Mutational analysis of a minibinder against a Streptomyces carboxypeptidase-like regulatory domain

The starting design was an 80-residue helical minibinder, modelled with its first and fourth helices against a carboxypeptidase-like regulatory domain-containing protein from Streptomyces. All structures and mutational effects were inferred by computation, and none was measured.

Target sequence: MGSGALRKSTEAEPQAAYASAEGAPAPVPATSGPSIDGQVRDAEGTGVDGATLTLISQTGRQLGRTVTRSDGWYSMPTPGSGSYVLTAAADGHQPRAATLEVGEEPLAYDVLLAGTSGPDDEDVSRAR

Starting design: SMKDIMKSFLRKVKGKVKRRVEKLIDEAFDAQDKGDLKRQLRIAKKLLKVLKKSKKYKKYLDAIIVMVEAMIRGIEEQNN

Structure prediction before any mutation:
Amino acid sequence: MGSGALRKSTEAEPQAAYASAEGAPAPVPATSGPSIDGQVRDAEGTGVDGATLTLISQTGRQLGRTVTRSDGWYSMPTPGSGSYVLTAAADGHQPRAATLEVGEEPLAYDVLLAGTSGPDDEDVSRAR
Amino acid sequence: SMKDIMKSFLRKVKGKVKRRVEKLIDEAFDAQDKGDLKRQLRIAKKLLKVLKKSKKYKKYLDAIIVMVEAMIRGIEEQNN
């Protein structure tokens, strides 16, 4: 099993990709706004470990990325109030995206990632 | 980039749907790169219709739909 998906860590130094603030800079500009916090869950309500969330600006810029904990919890810093797109993806699950309006308060947002069970869940079992 | 994320969501999509969607994604971002907001908006709305037609791939295309809707909203807030 090679280095895996984090092999881009070579030059991904900009704290946004690795550590939103890295402790070195005392006042952290990457987290000047409220966070988006919540849990990524599967269709059975179980937290999804290792899901990747990406925050995208209205112009399509990637603003940040985080990965869920073992219980599916995540926290996504934002640069301030505004409208963003949050995407979530995990192996074996269908991807999700949502447009979120972030104000002055932290935003609670849970994500449902249904599994990709393949052909079984697409058209066969629903007629019964 | 948003373009790259959209395309990564298409890995599980096949056939005519994939080809149409990829073409429209490319055209929308080309229009964006050129600052042609009217063209970008027209393409994005067409892309949205194409995405919503596929019931077979709905699970995979829903995320792209959200992203395209956000693109449309962003353009309209900029004066269009």

In helix 1, Met2 lay against target Ile56 and Gly60 and formed a backbone hydrogen bond with the latter, Ile5 met target Thr54 and Ile56, and Phe9 covered target Thr87 and Pro95. In helix 4, Lys59, Tyr60, Ala63, Val66 and Met67 together contacted target Thr87, Gln94 through Ala98, and Thr116, while Arg73 reached target Ser83 and Glu101. Each round was compared with the parent, the best design up to that point.

Round 1 tested S1T+R73Q, and the predicted outcome was a loss of affinity. Binder residue 1 remained peripheral, but Gln73 kept neither the arginine's hydrogen bond to target Ser83 nor its salt bridge with Glu101. Losing that charge may have contributed, although the mutations were not separated.

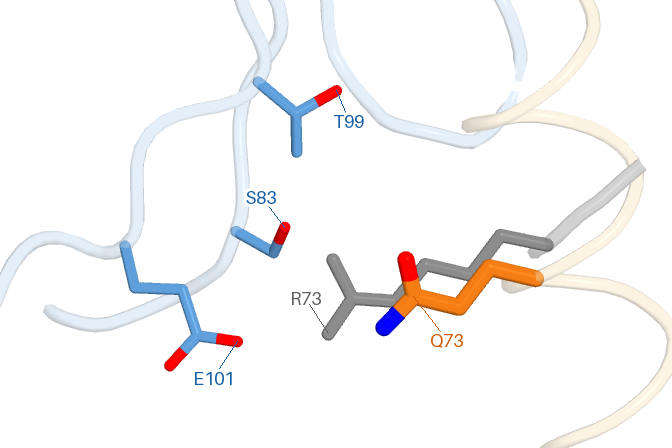
R73Q near target Ser83, Thr99 and Glu101, with the old side chain gray, the new one orange and target residues blue. In every panel, a dashed line is a polar contact in that particular model; a bond that most other predictions lack is treated as absent in the text.

With F9L+K59E in round 2, the target was predicted to find the binder a far looser partner. The variant could not be placed reliably. Leucine offers less surface than the Phe9 ring that had covered target Thr87 and Pro95, and Glu59 reversed a charge near the target's acidic tail, so either could have been responsible.

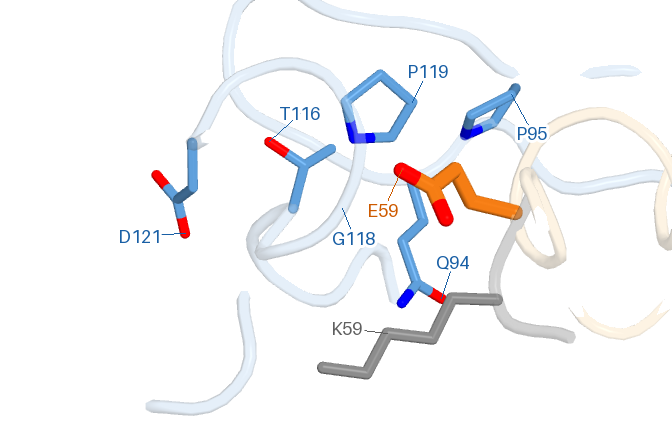
K59E with target Gln94, Pro95, Thr116 and Asp121.

For V66L in round 3, the verdict was that predicted binding was essentially unaffected. The larger helix 4 side chain still met target Ala97 and Ala98, but the binder shifted. Its Ala63 left target Pro95 and Arg96 while new contacts formed with target Ile56 and Gln58, apparently an even trade.

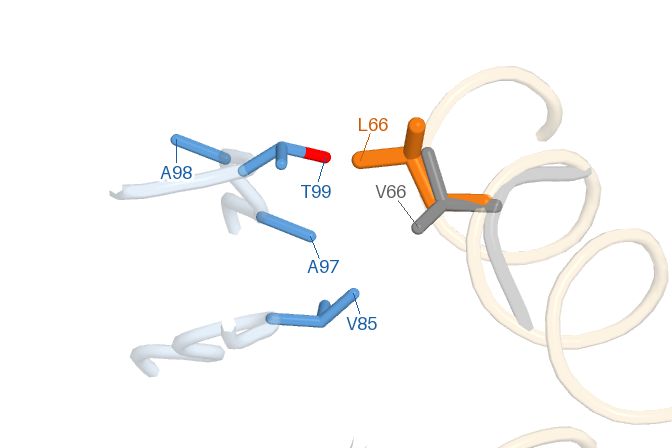
V66L with target Val85, Ala97, Ala98 and Thr99, the old binder overlaid on the new pose.

A70P, in round 4, was likely a setback. Binder Ala70 had only grazed target Val85 and Thr99. Proline reached target Gln58, but the binder moved and lost contacts with target Gly60, Gln94 and Pro95. Proline cannot donate a backbone hydrogen bond and may have distorted helix 4.

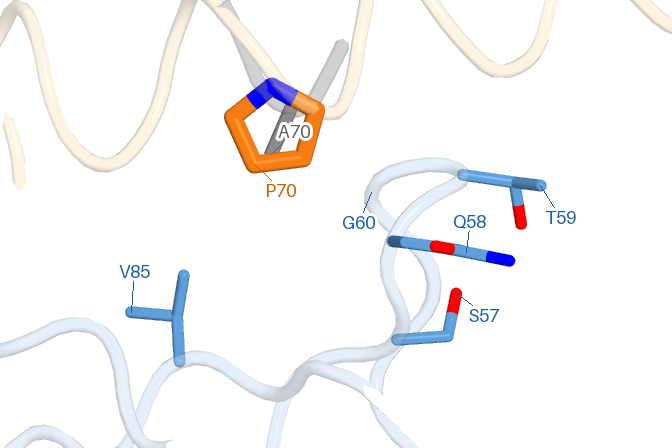
A70P with target Gln58, Thr59 and Val85, the old binder overlaid on the new pose.

Once M2T+A63Y was introduced in round 5, the modelled interaction weakened sharply. No dependable binding arrangement emerged. Threonine might not span target Ile56 and Gly60 as Met2 had, and tyrosine might not fit where Ala63 sat against target Pro95 and Arg96.

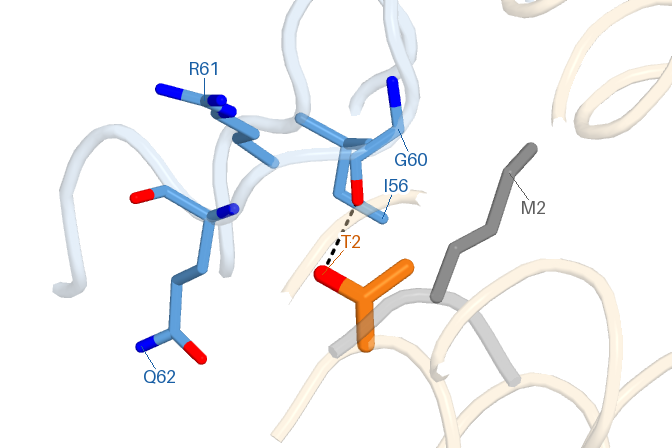
M2T with target Ile56, Gly60, Arg61 and Gln62.

In round 6, the I5Q+A70T variant was expected to bind more weakly than the parent. Binder Gln5 hydrogen-bonded to target Thr54 and Thr87 but lost Ile56, while binder Thr70 met target Gln58 and Val85 and bonded to Thr99. The new polar contacts perhaps failed to repay the cost of stripping water from these groups.

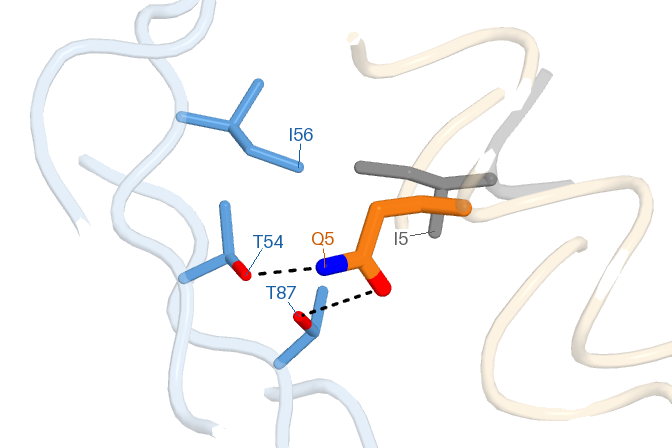
I5Q with target Thr54, Ile56 and Thr87.

Round 7 tested Y57F+K59Q, for which a gain of affinity was predicted. In the loop before helix 4, Phe57 lay against target Asp120, where tyrosine had made no lasting contact. Binder Gln59 kept target Gln94 and added a hydrogen bond to Asp120. The binder's Ile5 and Met67 also picked up target Thr87 and Ala97, respectively. Credit could not be divided, and the double mutant became the parent.

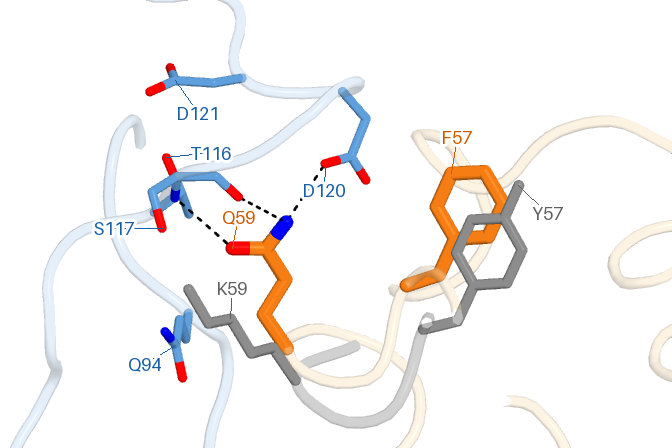
Y57F+K59Q with target Gln94, Thr116, Ser117 and Asp120.

Given Q32F in round 8, the target was predicted to find the binder a largely unchanged partner. In helix 2, Gln32 had hydrogen-bonded to the backbone of target Thr59, which phenylalanine merely brushed. Binder Met2 lost its backbone bond and Met67 its contact with target Ala97. The contacts did not explain why these losses were tolerated.

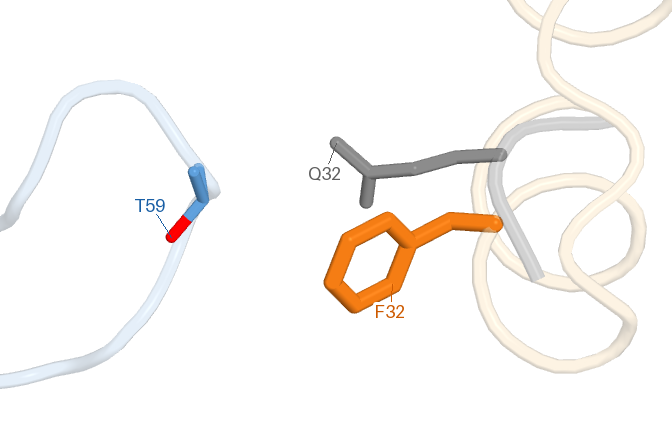
Q32F beside target Thr59.

The verdict on K12P+Q59M in round 9 was no real change in computed binding. Proline removed the salt bridge from binder loop residue Lys12 to target Glu122. Binder Met59 retained target Gln94 but lost the bond to Asp120. Neither polar link appeared essential.

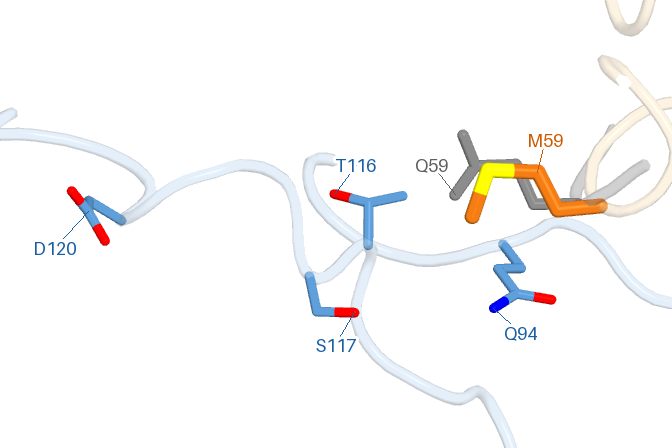
Q59M with target Gln94, Thr116, Ser117 and Asp120.

G74N, in round 10, was likely a large improvement. Late in helix 4, glycine had scarcely reached target Gln58, whereas asparagine rested against it. The side chain plausibly filled a gap beside this target loop, and replacing flexible glycine may also have steadied the helix. The variant became the parent.

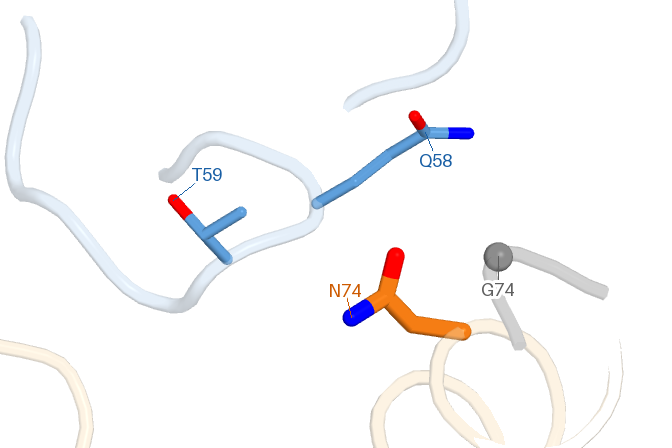
G74N with target Gln58 and Thr59.

After I5V+D62E was introduced in round 11, the predicted interaction weakened. Binder Val5 kept target Thr54 and Thr87 but, one carbon shorter, lost Ile56. Binder residue 62 made no persistent contact in either form, which left position 5 as the likelier cause.

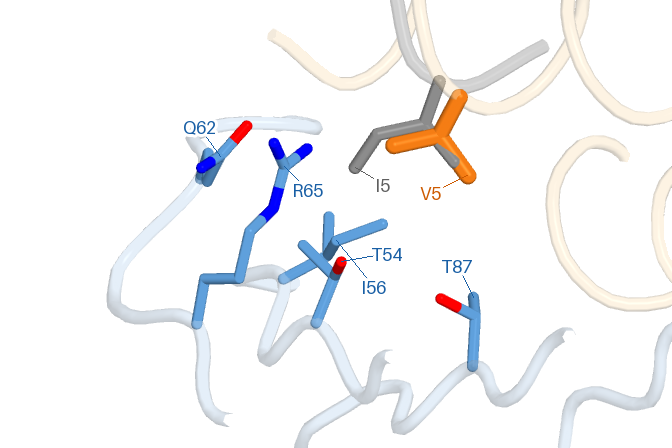
I5V with target Thr54, Ile56 and Thr87.

The Q32F+Q40H variant of round 12 was expected to bind less tightly than the parent. Binder Phe32 again gave up the bond to target Thr59, and residue 40 in helix 3 stayed clear of the target. Q32F alone had been neutral, so either Q40H or the changed parent may have mattered.

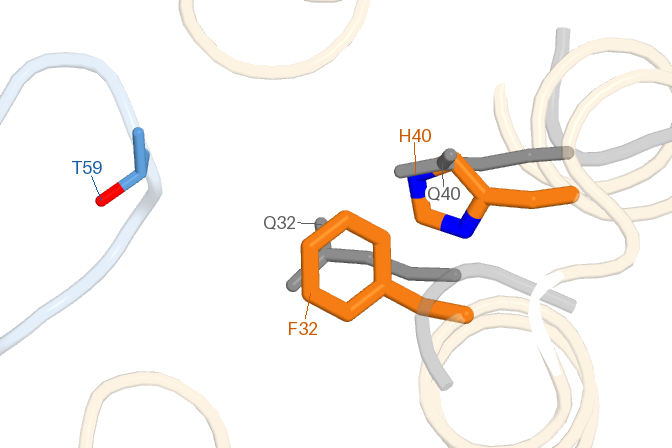
Q32F+Q40H, with target Thr59.

Round 13 tested D33Q, and the predicted outcome was little or no change in affinity. Neither side chain at this helix 2 position engaged the target, consistent with a charge that mattered little to the interface.

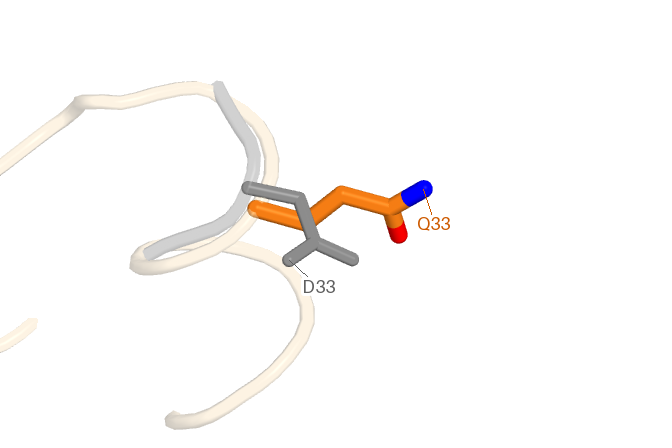
D33Q, with no target residue near enough to be drawn.

With K58D+M67F in round 14, the target was predicted to find a much looser partner. The binder's placement became uncertain. Its Met67 had lain on target Thr87, where a rigid ring might not fit. Its Lys58 had no stable contact, but the charge reversal could not be excluded as a cause.

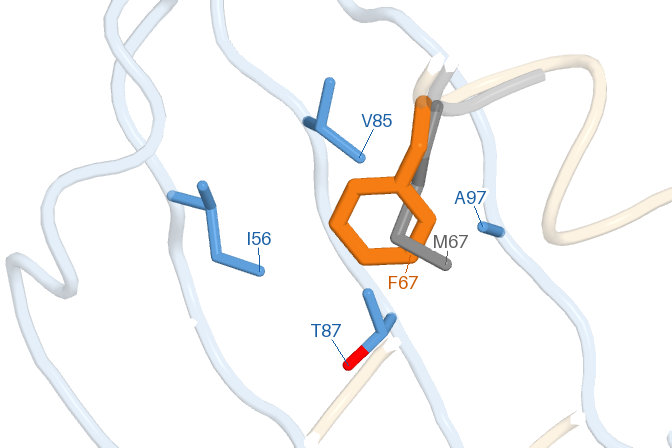
M67F with target Ile56, Val85, Thr87 and Ala97.

The verdict on E69W+R73K in round 15 was far poorer predicted binding. No trustworthy complex was obtained. In the parent, binder Glu69 had no regular partner and Arg73 by now only skimmed target Thr99, so the earlier contacts did not account for the loss.

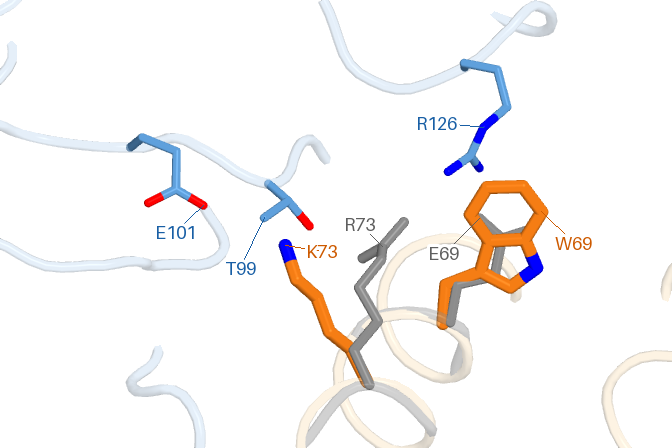
E69W+R73K with target Thr99, Glu101 and Arg126, the variant overlaid on the earlier pose.

F29W+L61F, in round 16, was likely an improvement. From helix 2, Trp29 reached target Gly60, which phenylalanine had not steadily contacted. Glycine leaves its backbone exposed and could suit a broad, flat ring. Binder Phe61 did not engage the target but may have altered internal packing, so neither mutation could be credited alone. Both were carried forward.

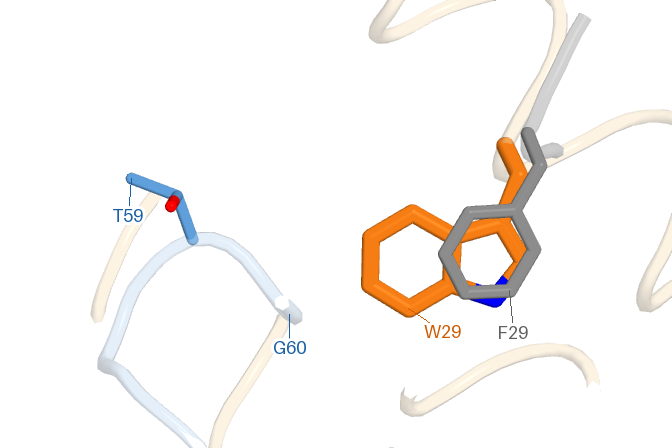
F29W with target Thr59 and Gly60.

Once I5M+Y60F was introduced in round 17, the computed interaction weakened greatly. Binder Phe60 preserved the tyrosine's contacts with target Pro95 and Thr116, while Met5 kept target Thr54 and Thr87 but lost Ile56. Glutamine and valine had lost the same contact, suggesting that isoleucine's shape mattered, although the missing tyrosine hydroxyl may have contributed.

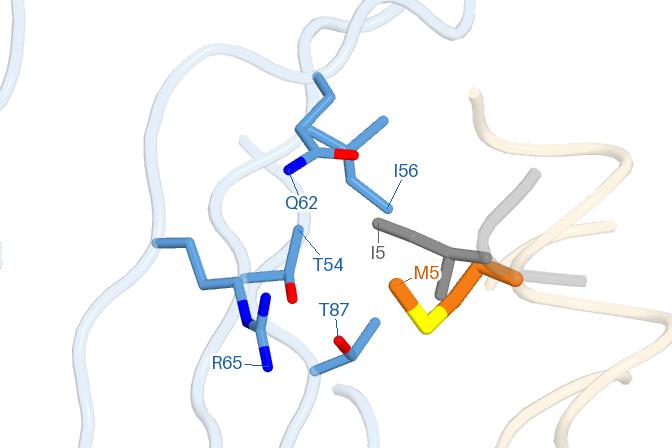
I5M with target Thr54, Ile56 and Thr87.

In round 18, the I5W+N74V variant was expected to bind much more weakly than the parent. It had no well-defined position on the target. Tryptophan may have overfilled the site among target Thr54, Ile56 and Thr87, while valine replaced the asparagine that had rested on target Gln58.

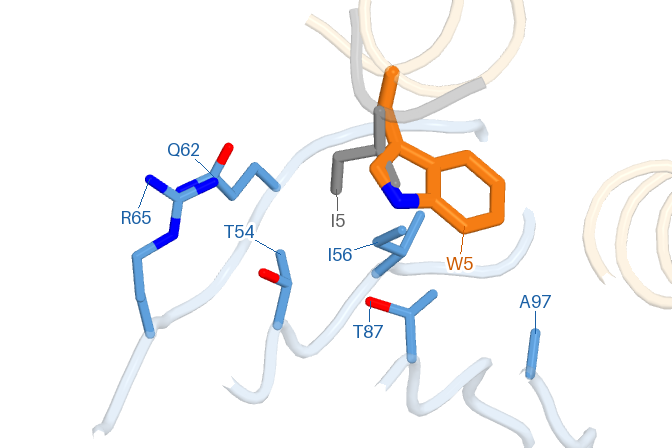
I5W with target Thr54, Ile56, Thr87 and Ala97.

Round 19 tested M2L+F9L, and the predicted outcome was a large loss of affinity. The variant could not be positioned with confidence. Leucine lacks both the reach of Met2 toward target Ile56 and Gly60 and the flat face of Phe9. F9L had now appeared in two strongly unfavorable pairs, but never alone.

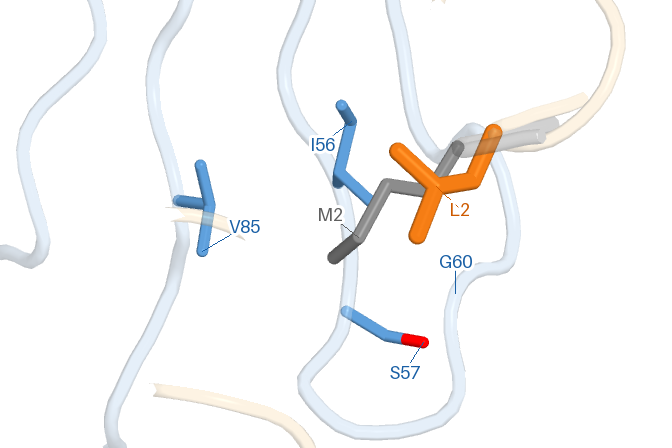
M2L with target Ile56, Ser57, Gly60 and Val85.

The best design was the round 16 variant, carrying F29W+Y57F+K59Q+L61F+G74N. It was predicted to bind far better than the starting design, with a confidently modelled interface.

Final design: SMKDIMKSFLRKVKGKVKRRVEKLIDEAWDAQDKGDLKRQLRIAKKLLKVLKKSKKFKQYFDAIIVMVEAMIRNIEEQNN

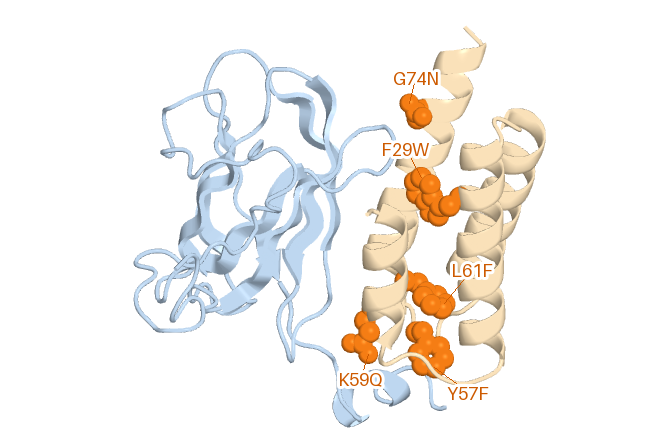
The final complex, with the target pale blue, the binder pale orange and side chains that differ from the start as orange spheres.

Overall, the predictions favored close, largely nonpolar packing on the target's strands. In helix 1, this meant Met2 on target Ile56 and Gly60, Ile5 across target Thr54, Ile56 and Thr87, and aromatic Phe9 on target Thr87 and Pro95. In helix 4, it meant Tyr60 on target Pro95 and Thr116, small Ala63 on target Pro95 and Arg96, and valine or leucine at position 66 on target Ala97 and Ala98.

Around that core, the predictions favored Asn74 against target Gln58, the only gain traced to a single mutation, and, as parts of pairs, Trp29 on target Gly60 and uncharged Gln59 beside target Gln94. The latter finally hydrogen-bonded to the backbone of target Ser117, and Phe57 no longer held a steady contact. The predictions argued against proline at binder position 70 and, on evidence from paired mutations only, against replacing Met2, Ile5, Phe9 or Arg73, aromatic bulk at 63, 67 or 69, and acidic residues at 58 or 59.